# Reading a minibinder interface on chicken angiogenin

The target was angiogenin from Gallus gallus: YGVPTYQDFLRTHVDFPKTSFPNIAAYCNVMMVRRGINVHGRCKSLNTFVHTDPRNLNTLCINQPNRALRTTQQQLPVTDCKLIRSHPTCSYTGNQFNHRVRVGCWGGLPVHLDGTFP

The starting minibinder was: QSLKEFKELFRDFKNYYYRKFRALRKKLPGTKEGKKLLKQLRKEFKSVSKWFRKKIKKLEQKEAAAQ

Structure prediction before any mutation:
Amino acid sequence: YGVPTYQDFLRTHVDFPKTSFPNIAAYCNVMMVRRGINVHGRCKSLNTFVHTDPRNLNTLCINQPNRALRTTQQQLPVTDCKLIRSHPTCSYTGNQFNHRVRVGCWGGLPVHLDGTFP
Amino acid sequence: QSLKEFKELFRDFKNYYYRKFRALRKKLPGTKEGKKLLKQLRKEFKSVSKWFRKKIKKLEQKEAAAQ
């Protein structure tokens, strides 16, 4: 709820340098809570963390109109955290890829992660 | 990542997993499914905790050697 912001985008979708864990399931299980994505008993079904300097995403939105969808030219390391169980608690698995990233722009900044693609 | 960051991350990991343990015991007590999930969670918690303790000990040794 509310208007998407650049700070919310950074909190929910950018993790750089990548936070270290010994395995991807531990990464996802902790990060979904640590970043305030899973609050009030909610289990978000899928969340992507992009492991790049946010300046690489910010440049996509320079001089772009509000609601523009912009995709990186290069592939970036990303982690997709997928919900596998919501009861009794949220539990995740994860996959890591090098994918191009599409963001939605507002006020010259990325505020939305629209998708990732090979 | 700094020693401080690893200590904070380990604390967050422990708190999150303590919540999972409490929820399993409350919502699935004594069931076959609940016992299986608790066993898996204990194994994961022990393994990841050991990794954190090793990393933190290594970083503490590096800081002591640099002083």

All structures and binding effects here are computed estimates that only experiments could confirm.

## Step 1: Y16→H, A23→L, W51→F

The binder's Y16 lay against target V30 and V33, A23 grazed target P88 and T89, and W51 covered target S20, F21 and P22. With all three replaced, the modelled interface deteriorated sharply, so the starting design remained the incumbent.

H16 traded target V30 for packing and a backbone hydrogen bond at N29, L23 met T89, and F51 lost S20. Shrinking two aromatics may have cost useful packing, though their effects were not separated.

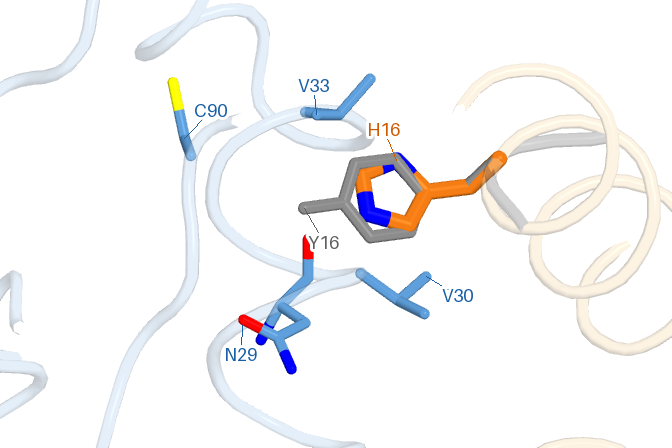
Y16→H near target N29, V30 and V33, with the old side chain gray, the new one orange and target residues blue. Only one of the repeated predictions is pictured each time, with dashes for its possible hydrogen bonds; the discussion ignores those that don't recur across predictions.

## Step 2: Q1→N, K27→E, L28→A

Binder Q1 skimmed target K18, T19 and S20. K27 rested on target H87 and P88, hydrogen-bonding to the proline's backbone, and L28 also touched P88. The modelled interface held steady, and the incumbent stayed.

N1 hydrogen-bonded to target S20, E27 kept only the packing, and A28 lost contact. The gain may have offset the losses.

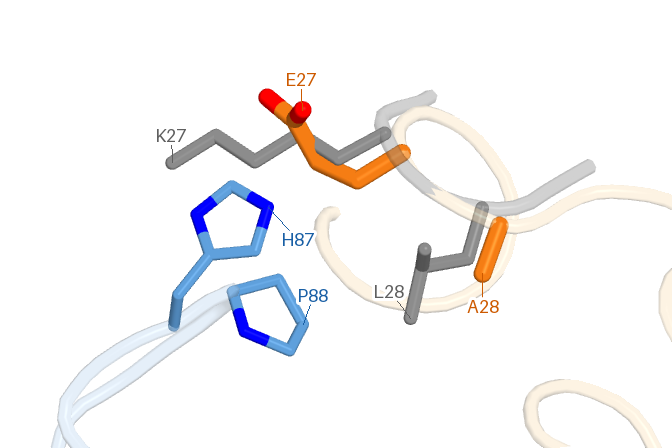
K27→E and L28→A beside target H87 and P88.

## Step 3: K20→Q

In the binder's first helix, K20 packed against target T89 and hydrogen-bonded to T89, S91 and the C90 backbone. Glutamine left the modelled interface essentially unchanged and was not kept.

Q20 retained the T89 and S91 bonds, suggesting that a positive charge was unnecessary here.

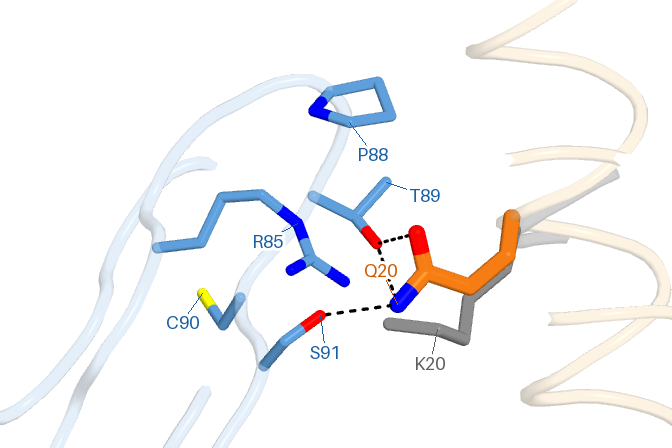
K20→Q near target T89, C90 and S91.

## Step 4: R19→E, K27→N, E44→L

Binder R19 brushed target V33, K27 engaged target H87 and P88, and E44 skirted target N23, A25, A26 and N29. Together, the substitutions made the modelled interface deteriorate.

Neither E19 nor L44 found firm contact, N27 kept only the P88 packing, and binder K20 let go of target T89. A looser hold on that loop may have been responsible.

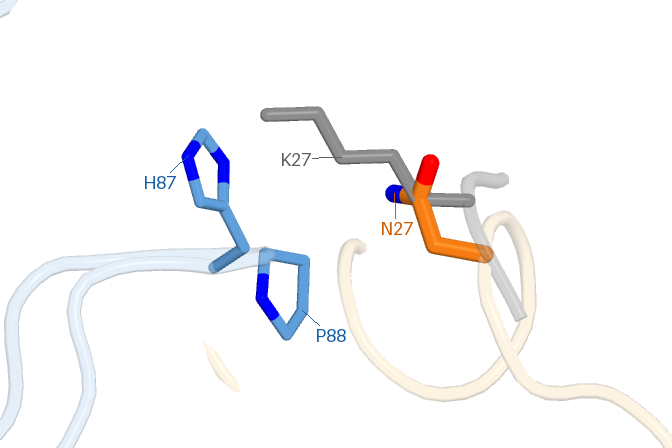
K27→N beside target H87 and P88.

## Step 5: A23→M

The binder's small A23 only just reached target P88 and T89. Methionine made no appreciable difference to the modelled interface.

M23 settled against T89, apparently fitting without adding enough to displace the incumbent.

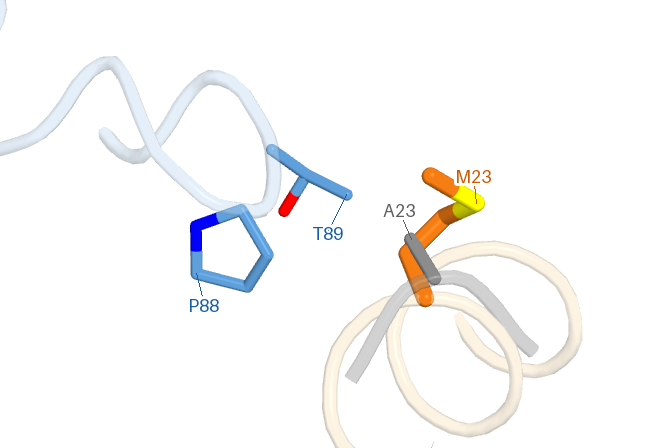
A23→M near target P88 and T89.

## Step 6: W51→Y

From the binder's second helix, W51 spanned target S20, F21 and P22. The modelled interface deteriorated with tyrosine.

Y51 kept F21 and P22 but exchanged its S20 packing for a hydrogen bond. Tryptophan's broader ring probably covered this loop better, consistent with phenylalanine also losing S20 in step 1.

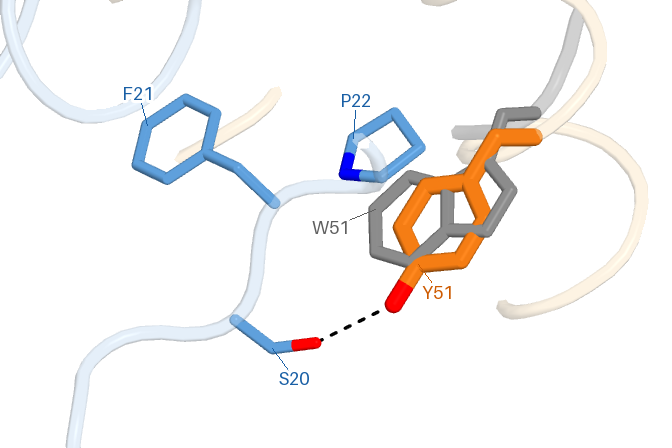
W51→Y against target S20, F21 and P22.

## Step 7: A23→W

Binder A23, at the fringe of target P88 and T89, became tryptophan. The modelled interface deteriorated.

W23 packed against target H87 and P88 and hydrogen-bonded to H87, but binder K20 lost its bonds to target T89 and C90. The rigid ring may have disturbed its neighbors where flexible methionine had not.

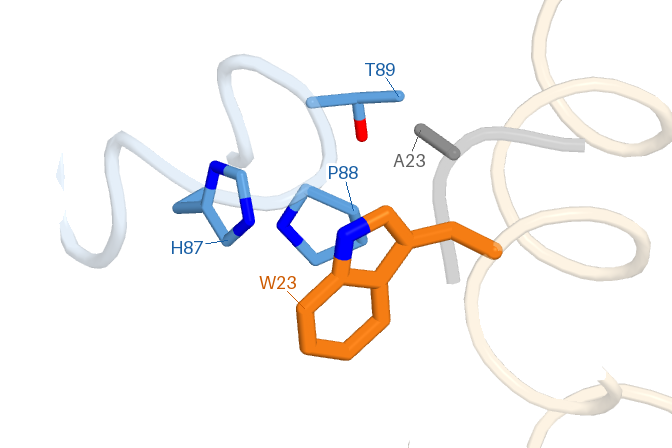
A23→W beside target H87, P88 and T89.

## Step 8: R19→N, K20→Q, V48→N

Binder R19 grazed target V33, K20 bonded to target T89, C90 and S91, and V48 leaned on target P22. The modelled interface improved, making this variant the incumbent.

N19 lightly touched target T89, and Q20 bonded to T89 and the C90 backbone. N48 kept P22 while adding a hydrogen bond to target N23. That pairing of amides plausibly helped, as K20→Q alone had been neutral, but credit belonged to the trio.

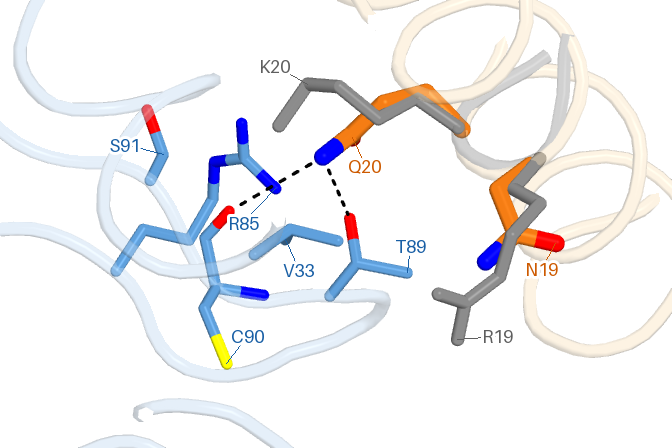
K20→Q and R19→N with target V33, T89, C90 and S91.

## Step 9: F13→L

F13, in the binder's first helix, sat against V30 on a target helix. Leucine improved the modelled interface and was carried forward.

L13 touched the same valine, while binder L24 regained target P88. The smaller side chain may have let the helix seat more comfortably.

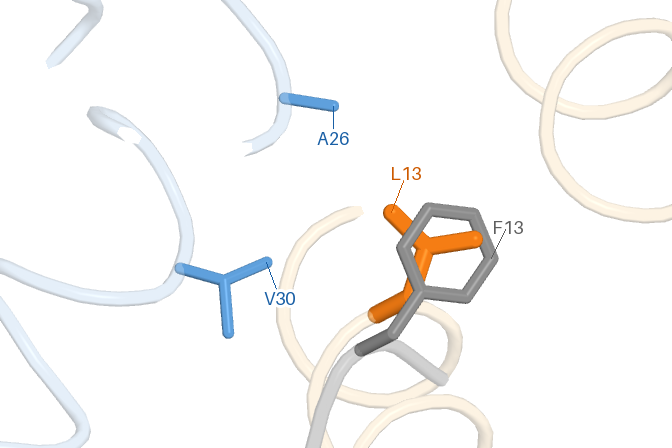
F13→L facing target A26 and V30.

## Step 10: L37→Q

Binder L37 rested on target R85 and P88. With glutamine, the modelled interface stayed level, and the incumbent stood.

Q37 made only glancing contact with both, suggesting that this packing contributed little.

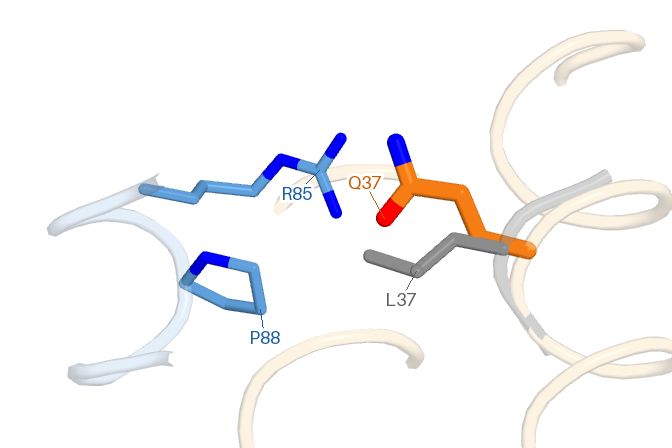
L37→Q near target R85 and P88.

## Step 11: Y16→F

Binder Y16 now lay against target N29 and hydrogen-bonded to N29 and S91. Removing its hydroxyl scarcely affected the modelled interface, so tyrosine stayed.

F16 preserved the packing without either bond, implying that those bonds were dispensable.

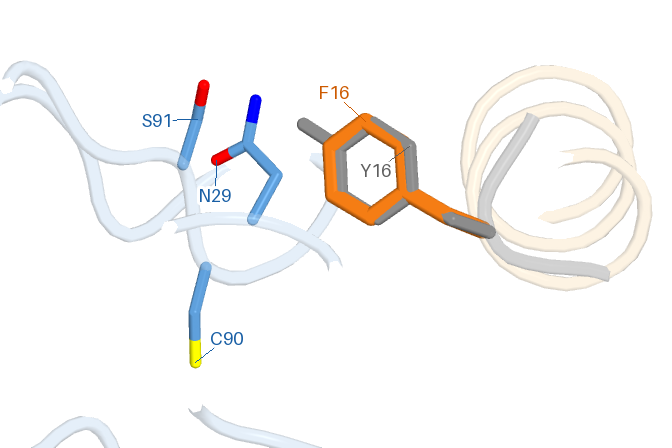
Y16→F with target N29, C90 and S91.

## Step 12: F6→T, L24→T

Binder F6 contacted target S20, and L24 contacted target P88. The modelled interface improved slightly, and both threonines entered the incumbent.

T6 had no lasting contact and T24 hardly reached P88. However, binder Q20 switched a hydrogen bond from target T89 to R85, and both Q20 and A23 packed against T89. This rearrangement may explain the small gain.

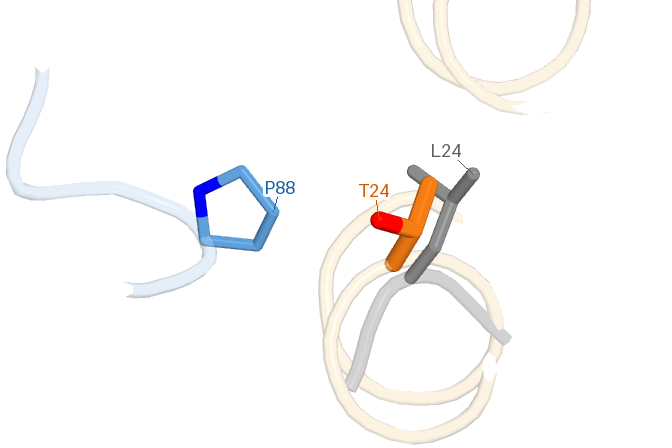
L24→T beside target P88.

## Step 13: L59→Q

L59, late in the binder's second helix, had no stable partner on the target. The modelled interface was indifferent to glutamine, which was not retained.

Q59 likewise stayed clear of the target, probably explaining the tie.

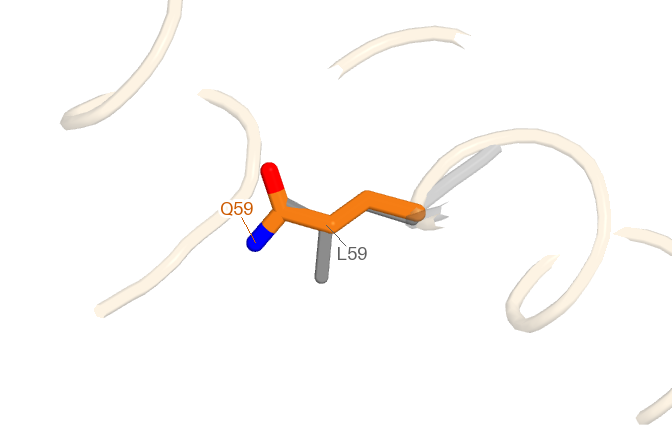
L59→Q, with no target residue close enough to show.

## Step 14: L9→V, L13→F, Y16→F

Binder L9 nestled among target T19, F21 and R34, L13 met target V30, and Y16 packed and bonded with target N29. A slight deterioration of the modelled interface followed.

V9 lost target R34, as did the salt bridge from binder E8. F13 kept V30, and F16 touched N29 and V30 without a hydrogen bond. Reversing step 9 was a plausible contributor.

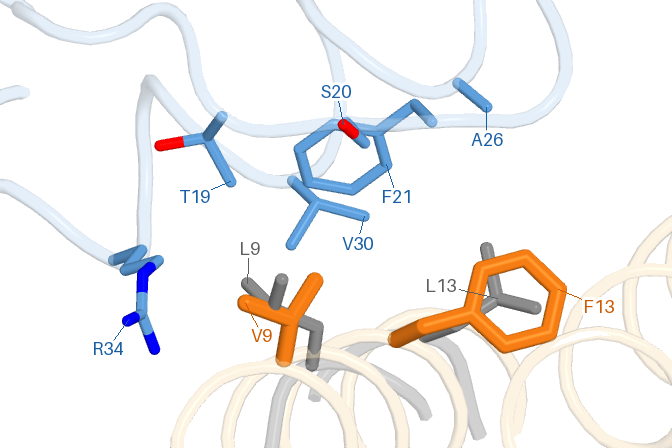
L9→V and L13→F near target T19, F21, V30 and R34.

## Step 15: S2→N, Y16→V, Y18→R

Of these binder residues, only Y16 consistently touched the target, at N29. The modelled interface came out about even, leaving the incumbent in place.

V16 moved to target V30 and V33, while N2 and R18 remained unengaged. Nonpolar contact with the two valines may have compensated for the missing ring.

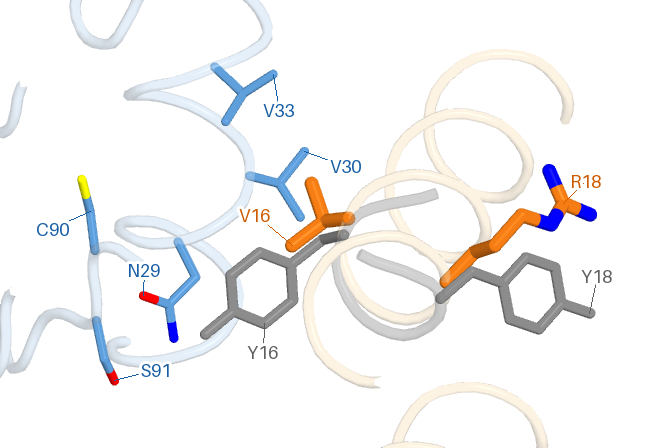
Y16→V and Y18→R with target N29, V30 and V33.

## Step 16: Q1→Y

The binder's terminal Q1 lay against target S20 and hydrogen-bonded to its backbone. Tyrosine caused the modelled interface to deteriorate.

Y1 instead bonded to target T19 and the P17 backbone, also packing against T19. Losing S20, along with the salt bridge between binder E8 and target R34, may have outweighed these additions.

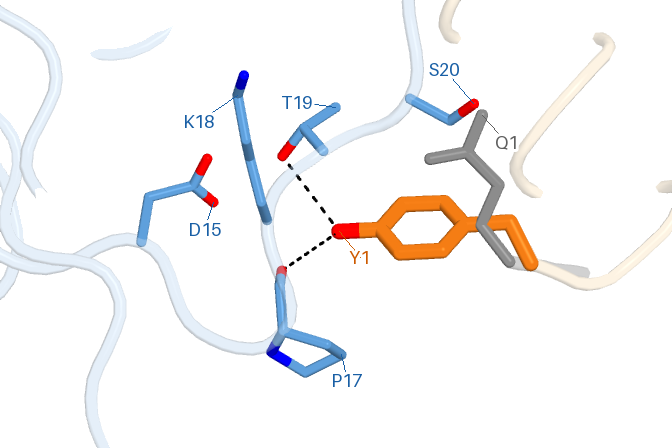
Q1→Y near target P17, T19 and S20.

## Step 17: L13→F

Binder L13, against target V30, reverted to phenylalanine on its own. The modelled interface deteriorated slightly.

F13 still met V30, but binder E8 and Q20 lost their links to target R34 and R85, respectively. As in step 9, leucine seemed the better fit.

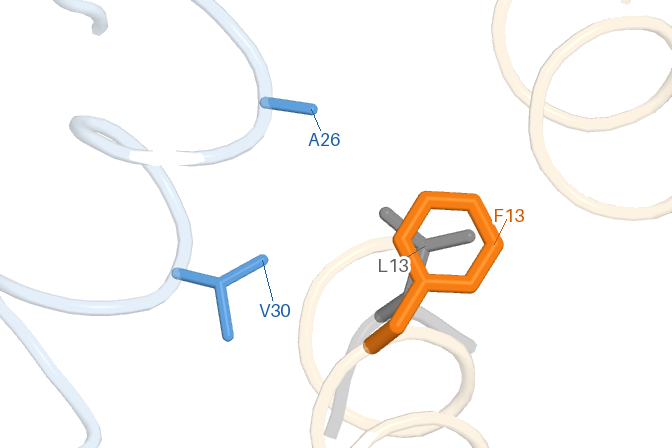
L13→F facing target A26 and V30.

## Step 18: L9→I, Y16→F, T24→V

Binder L9 touched target T19, F21 and R34, Y16 engaged target N29, and T24 brushed target P88. Little changed in the modelled interface, and the incumbent remained.

I9 kept all three partners, F16 kept the N29 packing, and V24 closed onto P88. Similar shapes probably preserved the fit.

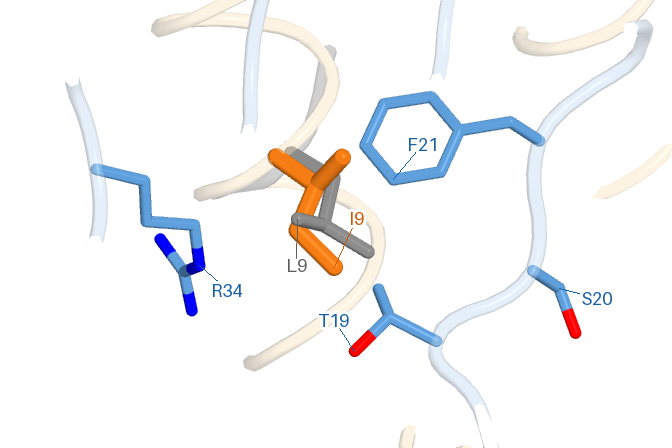
L9→I among target T19, F21 and R34.

## Step 19: L9→V, Y16→F, R42→K

Binder L9 again began against target T19, F21 and R34, and Y16 against target N29, while R42 had no regular partner. The modelled interface was comparable, so nothing was adopted.

V9 reached all three partners, F16 rested on N29, and K42 stayed unengaged. This tolerance pointed toward L13→F as the main liability in step 14.

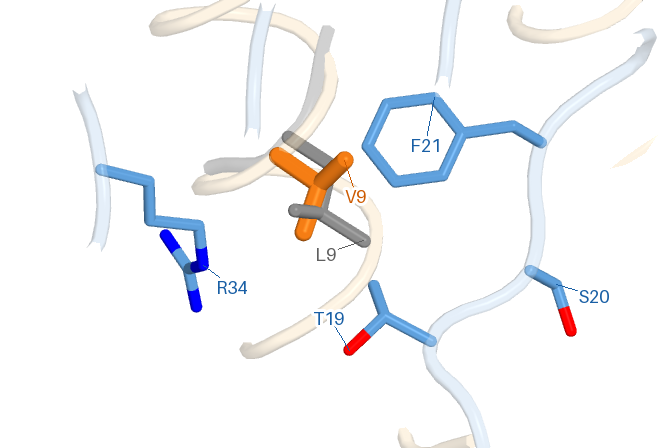
L9→V among target T19, F21 and R34.

## The best design

The step 12 variant ranked highest, with a confidently predicted interface far better than the start's. It carried F6→T, F13→L, R19→N, K20→Q, L24→T and V48→N.

Its sequence was: QSLKETKELFRDLKNYYYNQFRATRKKLPGTKEGKKLLKQLRKEFKSNSKWFRKKIKKLEQKEAAAQ

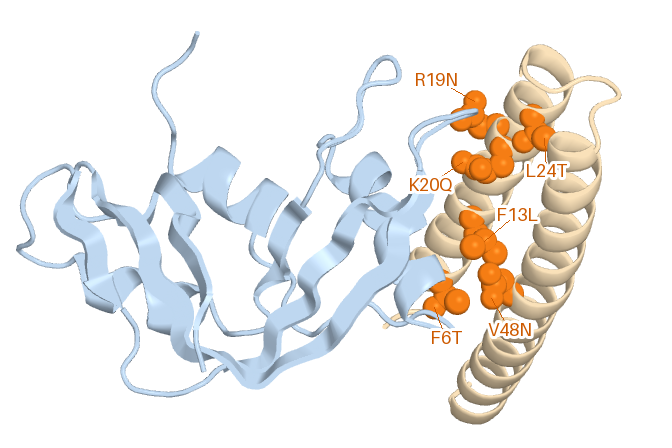
The final complex, with the target pale blue, the binder pale orange and side chains differing from the start as orange spheres.

## What angiogenin wanted from a binder

Over the target's T19–P22 loop, the predictions favored broad hydrophobic cover: tryptophan at binder position 51, beside F52, and a branched aliphatic residue at 9. Against target V30, they preferred leucine to phenylalanine at 13. Position 16 tolerated tyrosine, phenylalanine or valine.

Polar contacts completed the favored design. Binder E8 and D12 formed salt bridges with target R34, though neither was varied. Binder N48 bonded to target N23, and Q20 to target R85 and the C90 backbone, although these amides brought a gain only within a combination. Binder K27 held target H87 and P88.

The predictions argued against smaller rings at binder position 51, tryptophan at 23 and tyrosine at 1. Each of those positions saw a substitution form a new hydrogen bond while the modelled interface deteriorated, so added contacts had to be weighed against those they displaced.